Reading the interface of a minibinder against a head decoration protein

The starting design is a 72-residue, three-helix minibinder that sits against a mostly loop-built surface of a head decoration protein from Eubacteriales. All structures and outcomes here are computed predictions of binding, and none comes from an assay.

Target sequence: MSRTAFSQVDEYIPDNLIAGNTHPIDTKGFDLAVGTGTLVRGTLINKDGAICNKVGDVIDQPRGILANDATLSSTTITPSLIYISGDFRASEIIVGADVKVADFERELRMLGMFLK

Starting design: SYSAEELAIIARLLAEMDELYEEEGLSAKEVRNIMFKRIAEEIPDPERRARLLAVVDNATANFVVEEARRAQ

In silico complex, binder last:
Amino acid sequence: MSRTAFSQVDEYIPDNLIAGNTHPIDTKGFDLAVGTGTLVRGTLINKDGAICNKVGDVIDQPRGILANDATLSSTTITPSLIYISGDFRASEIIVGADVKVADFERELRMLGMFLK
Amino acid sequence: SYSAEELAIIARLLAEMDELYEEEGLSAKEVRNIMFKRIAEEIPDPERRARLLAVVDNATANFVVEEARRAQ
């Protein structure tokens, strides 16, 4: 709980995820799959609402970068907000253990998300 | 949304994952591989498989972050 003048809805937590303004930053609502715990801001989200990883040798299809920490439910999807365009610092993006952020660079660029 | 059948499968998968983490001490990667193999063997519908694999990855995401922190 914050003791500042800001409400929890209006809380702003600055970080290094946004890497500049060369390209427009845009967001959209996107449902996260069931899971446990919390996905953190900066997590790369695939087409199925999960952290990007791979299946066999096939990397997941990314859709966007999680804009806010999201506590997951074990029984229902979790509505969230993802960035769908902009300039993002690669070092701040989180992906699954079997992949690297660089594996998604081309797909993200084609979608309008540029890694710096 | 998930069907009642899918929710029952999910509850079982999450309980098995907890057991593998807590009682057998397996890493996130090891647990993921076991669950992916089980889903591939037991779930013939590719769309349902994809949804369940997503659940497994979202259930292991915190362990990925925690393992990275410990490696520092």

From the binder's third helix, Asn58 and Asn62 hydrogen bond to target backbone, and Ala61 rests against target Ile51. From the second, Lys29 and Arg32 form salt bridges with target Asp98. Binder Tyr2, Leu7 and Leu14 lie along the target loops carrying Val34 and Thr75. Each candidate is compared with the incumbent, the best design so far.

Checked arginine 32 to tyrosine in silico; looks like a binder downgrade. The tyrosine, on the second helix, keeps arginine's contact with target Asn53 and its hydrogen bond to the backbone of target Lys54, but can only lean against target Asp98. Losing that salt bridge is a plausible cost, and small gains elsewhere don't make up the difference.

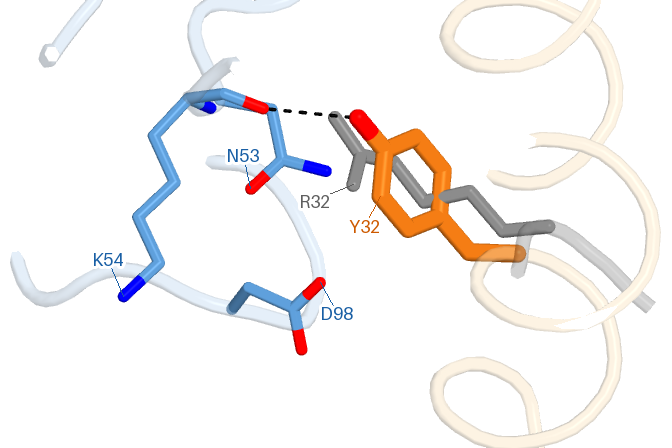
Arginine 32 to tyrosine beside target Asn53, Lys54 and Asp98, with the old side chain gray, the new one orange and target residues blue. In every panel, a dashed line is a polar contact in that particular model; the text counts only contacts that most of the models share.

Flagging alanine 68 to arginine, which is predicted to bind tighter than the incumbent. Near the end of the third helix, alanine has no lasting contact, while arginine just reaches target Ser91, Ile93 and Ile94. The extra reach may help, though the contacts are light. This candidate becomes the incumbent.

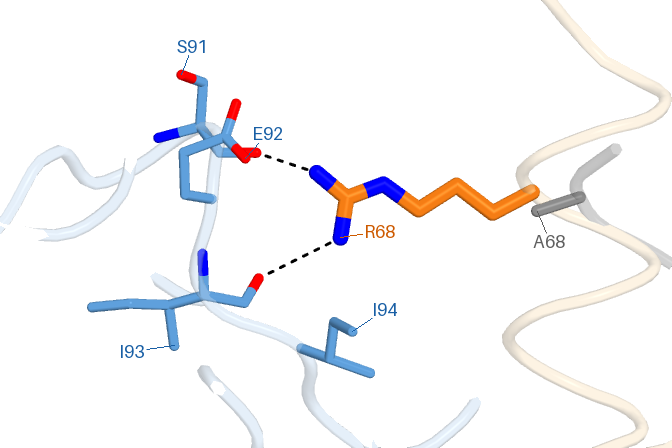
Alanine 68 to arginine, with target Ser91, Glu92, Ile93 and Ile94.

The variant with arginine 32 to valine and alanine 59 to glutamate is expected to lose a lot of affinity. It has no reliable placement on the target, so its contacts can't be read. Valine cannot form the salt bridge to target Asp98, and glutamate adds bulk and charge where the binder's backbone hydrogen bonds to target Thr36. Either could be responsible.

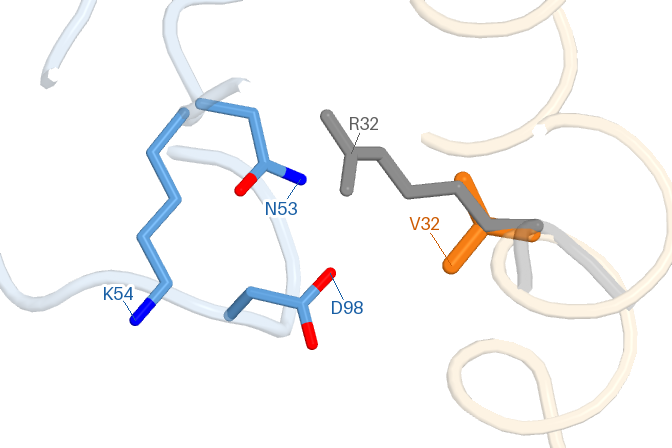
Arginine 32 to valine, laid onto the earlier design's pose, with target Asn53, Lys54 and Asp98.

Checked arginine 32 to tyrosine together with isoleucine 43 to valine in silico; looks like a large downgrade. Tyrosine again trades the salt bridge to target Asp98 for simple contact. Binder position 43 is in a loop and stays off the target with either side chain, so the contacts don't explain the size of the drop.

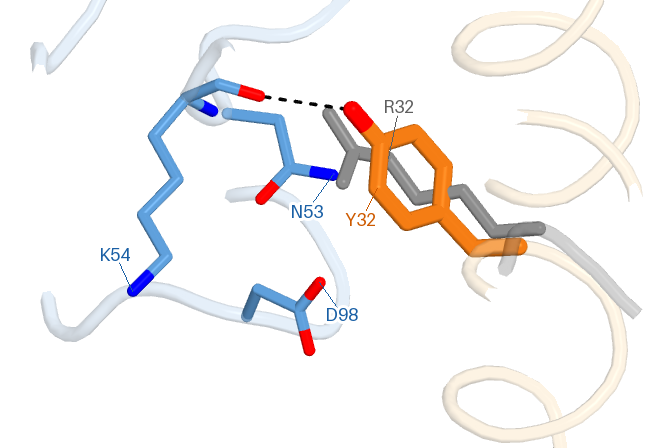
Arginine 32 to tyrosine, with target Asn53, Lys54 and Asp98.

Flagging leucine 14 to glutamate plus asparagine 58 to glutamate, predicted to be far looser than the incumbent. No dependable pose emerges. In the incumbent, Leu14 covers target Thr36 and Ser74, while Asn58 hydrogen bonds to the backbone of target Ala33, Gly49 and Ile51. An asparagine amide both donates and accepts hydrogen bonds, whereas a carboxylate only accepts and is costly to bury. That makes position 58 a suspect, but the swaps aren't separated.

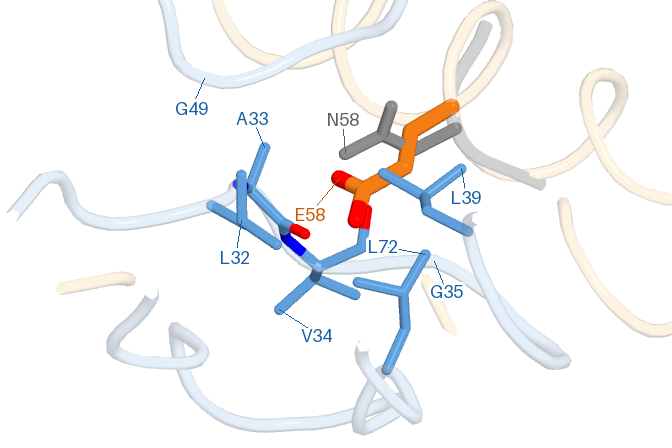
Asparagine 58 to glutamate, laid onto the earlier design's pose, with target Leu32, Ala33, Val34, Gly35, Leu39, Gly49 and Leu72.

The arginine 32 to tyrosine variant, now alone on the incumbent carrying Arg68, is predicted to lose affinity. The hydrogen bond to target Lys54's backbone survives, but the contacts with target Asn53 and Asp98 go. The drop is smaller than with valine 43 alongside, which suggests that swap has a cost of its own, perhaps within the binder's fold.

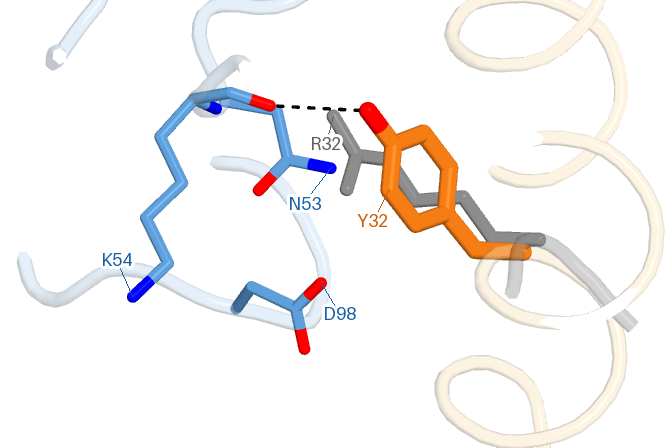
Arginine 32 to tyrosine, shown against target Asn53, Lys54 and Asp98.

Checked isoleucine 10 to asparagine with alanine 59 to glutamate in silico; looks like a major downgrade. The binder's position on the target becomes uncertain. Ile10, on the first helix, only grazes target Val34 and Ser74, though a polar replacement could also disturb the helix bundle. Glutamate 59 is common to this pair and an earlier poor one, which is suggestive without isolating it.

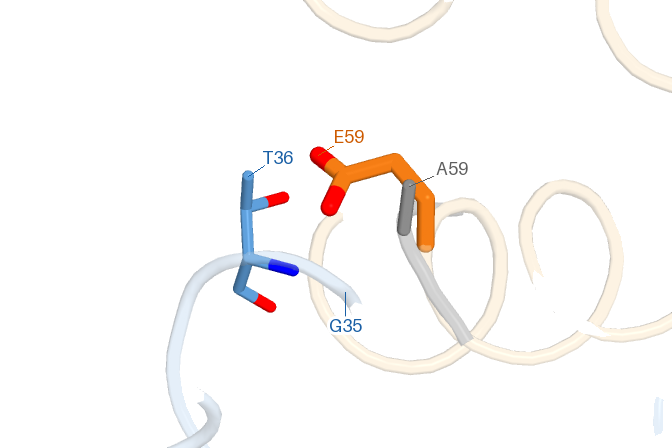
Alanine 59 to glutamate, laid onto the earlier design's pose, with target Gly35 and Thr36.

Flagging aspartate 57 to asparagine, modelled as looser than the incumbent. Binder Asp57, on the third helix, sits near target Asp60, so removing its charge might seem helpful. The asparagine brushes target Ala50, Ile51, Asn53 and Asp60, and nothing in those contacts explains the loss. An apparent repulsion is not automatically worth removing.

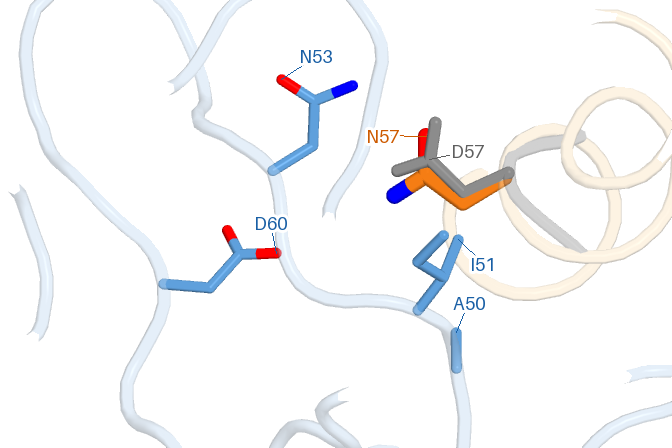
Aspartate 57 to asparagine, with target Ala50, Ile51, Asn53 and Asp60.

The arginine 68 to proline variant is expected to lose much of its affinity. The light contacts with target Ser91, Ile93 and Ile94 give way to no trustworthy pose at all. Alanine also lacks those contacts and still docks, so the likelier cause is that proline, with no backbone NH and a rigid ring, distorts the third helix.

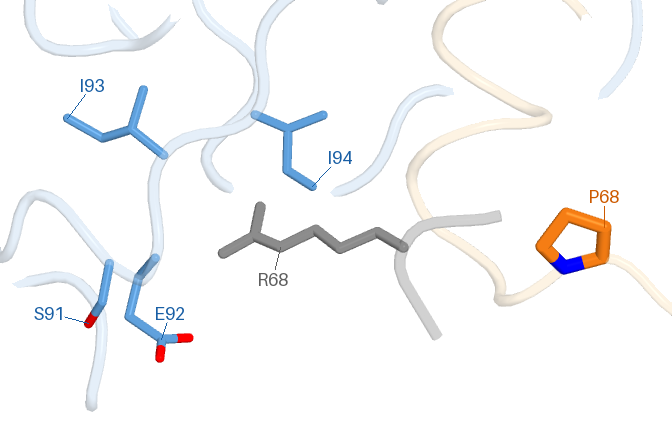
Arginine 68 to proline, laid onto the earlier design's pose, with target Ser91, Glu92, Ile93 and Ile94.

Checked tyrosine 2 to serine in silico; looks like a wash. The tyrosine, in the binder's opening loop, lies against target Val34 and hydrogen bonds to its backbone. Serine does neither, while binder Asn58 picks up target Leu39. Contacts from a chain end may simply be worth little, and the incumbent stays.

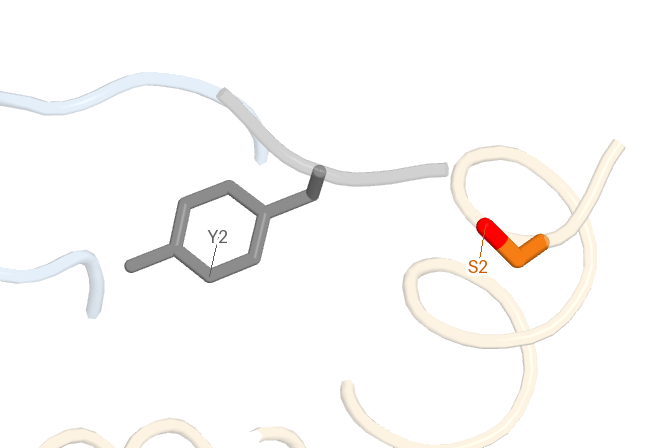
Tyrosine 2 to serine, with the old binder laid onto the new pose and no target residue close enough to draw.

Flagging arginine 68 to glutamine, predicted to be indistinguishable from the incumbent. Glutamine makes no persistent target contact, and a few contacts elsewhere fade, including binder Val65 against target Ile94. So arginine's advantage over alanine doesn't seem to require its charge or its touch on the target's Ser91 region. The incumbent keeps Arg68.

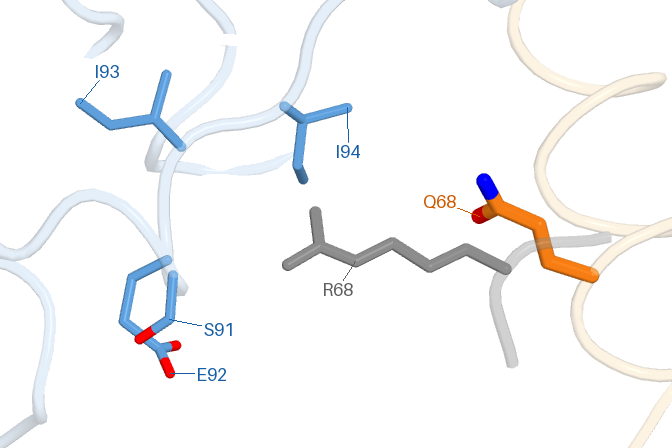
Arginine 68 to glutamine, with target Ser91, Glu92, Ile93 and Ile94.

The variant with arginine 32 to tyrosine and alanine 59 to arginine is predicted to lose affinity. The salt bridge from position 32 to target Asp98 goes again. Arg59 still hydrogen bonds to target Thr36, but binder Leu14 shifts from target Thr36 and Ser74 to Gly35, and binder Asn58 loses its bond to target Ala33. Tyrosine 32 alone is already a downgrade, so Arg59 can't be blamed, and a long side chain evidently can fit there.

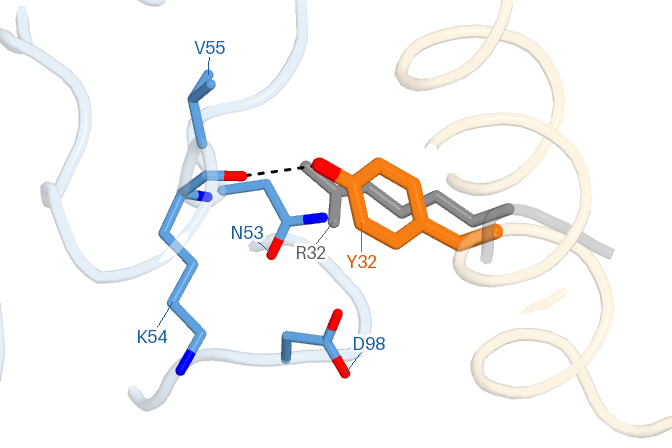
Arginine 32 to tyrosine, with target Asn53, Lys54, Val55 and Asp98.

Checked leucine 14 to phenylalanine with phenylalanine 36 to leucine in silico; looks like a binder upgrade. On the first helix, the new ring keeps leucine's contacts with target Thr36 and Ser74 and spreads over target Val34 and Gly35. A flat ring suits the exposed backbone around a glycine. On the second helix, Leu36 gives up a faint touch on target Lys54 and Val55. The broader coverage is a plausible reason, though neither swap is tested alone. Both carry forward in the new incumbent.

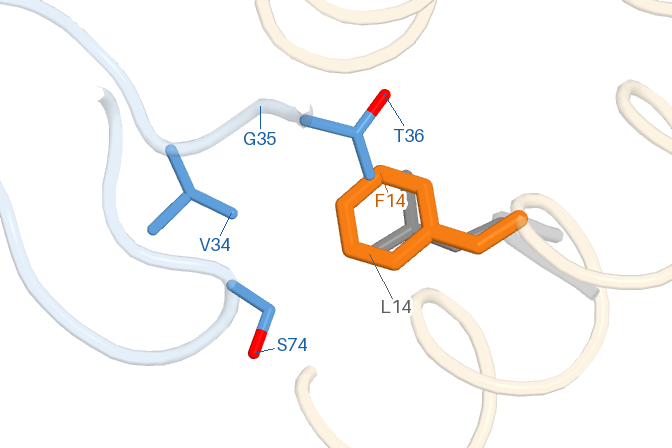
Leucine 14 to phenylalanine, with target Val34, Gly35, Thr36 and Ser74.

Flagging leucine 53 to tyrosine plus aspartate 57 to alanine, expected to be looser than the incumbent. On the third helix, tyrosine firms up a marginal contact with target Val55, and alanine removes the like charge near target Asp60 while skimming target Ala50 and Ile51. The contacts don't account for the loss. It echoes the asparagine result at position 57, though the tyrosine may contribute.

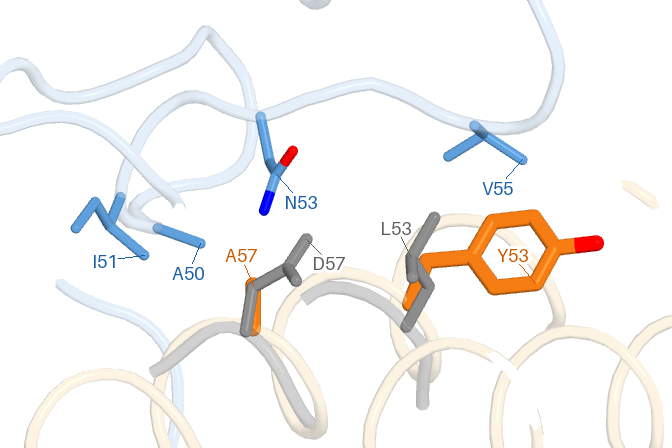
Aspartate 57 to alanine and leucine 53 to tyrosine, with target Ala50, Ile51, Asn53 and Val55.

The variant with arginine 49 to lysine and phenylalanine 63 to tyrosine is predicted to keep the incumbent's affinity. Both are conservative swaps at third-helix positions that don't engage the target before or after. Binder Val65 slips off target Ile94 without evident cost, and neither swap is kept.

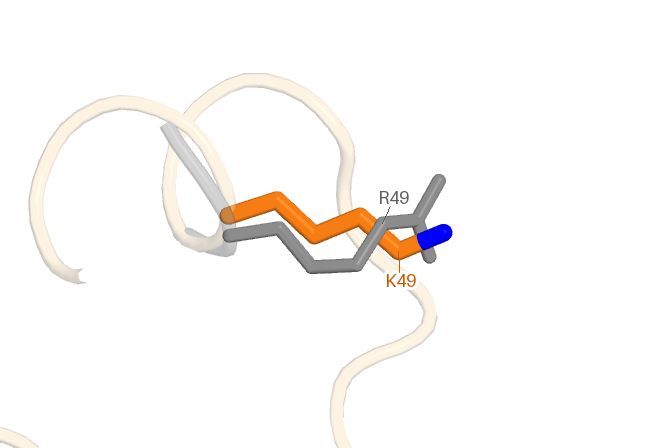
Arginine 49 to lysine, with no target residue close enough to draw.

Checked alanine 28 to leucine with arginine 32 to leucine in silico; looks like a steep downgrade. Leu28 sits more fully against target Ala97, but Leu32 only skims target Asn53, Ala97 and Asp98 and loses the bond to target Lys54's backbone. Binder Lys29 also loses its salt bridge, leaving target Asp98 without either partner, and binder Asn62 loses its bond to target Thr36. Added hydrophobic contact seems a poor trade for these polar interactions.

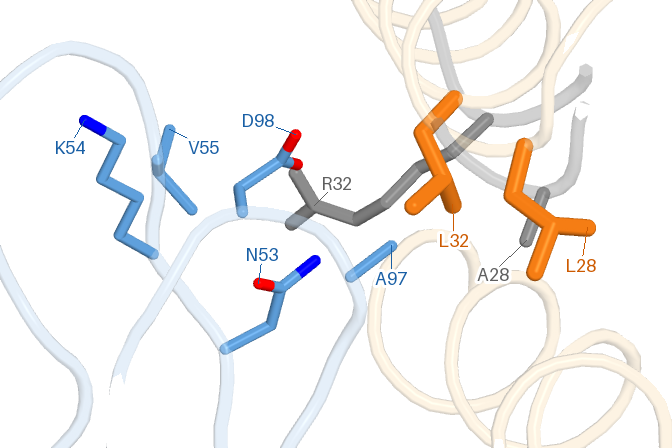
Arginine 32 to leucine and alanine 28 to leucine, with target Asn53, Lys54, Val55, Ala97 and Asp98.

Flagging alanine 50 to arginine, modelled as about level with the incumbent. Alanine, on the third helix, is out of contact, while arginine reaches target Asp48 and forms a salt bridge. It also comes near the positive target Lys47, which may cancel the benefit. The incumbent stays.

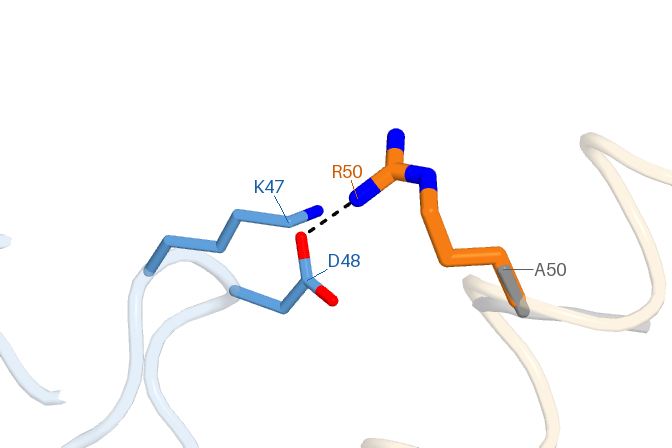
Alanine 50 to arginine, with target Lys47 and Asp48.

The best design overall carries leucine 14 to phenylalanine, phenylalanine 36 to leucine and alanine 68 to arginine. It is predicted to bind far better than the start, with a confidently modelled interface in which Arg68 hydrogen bonds to the backbone of target Ser91 and Ile93.

Final design: SYSAEELAIIARLFAEMDELYEEEGLSAKEVRNIMLKRIAEEIPDPERRARLLAVVDNATANFVVEERRRAQ

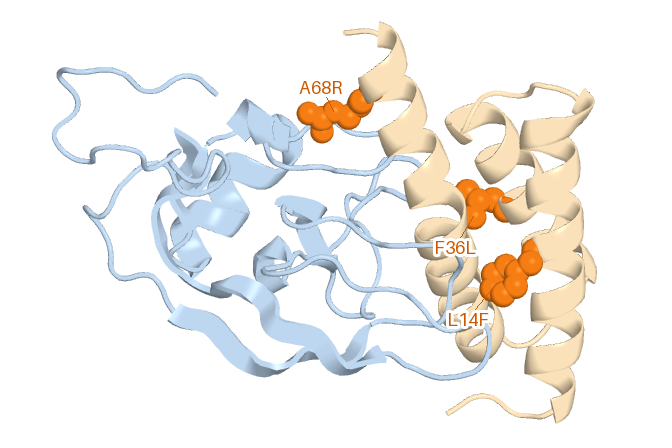
The whole final complex, with the target pale blue, the binder pale orange and the side chains that differ from the start as orange spheres.

The predictions favor a binder that meets this target's exposed loop backbone with polar groups and keeps positive charge beside target Asp98. That means arginine at binder position 32, supported by Lys29, since every candidate replacing it fares worse. Asn58 and Asn62 supply backbone hydrogen bonds in the model, although neither is tested alone. Phenylalanine at 14, paired with leucine at 36, is favored for covering target Val34 through Thr36. Position 68 does well with a long, helix-compatible side chain, either arginine or glutamine, and position 57 with aspartate despite its acidic neighbor.

The predictions argue against proline at 68 and uncharged replacements at 32. They also counsel caution with glutamate at 14, 58 or 59, asparagine at 10 and valine at 43, all seen only in paired swaps. Binder positions 2, 49, 50 and 63 tolerate the swaps tried, with no predicted gain.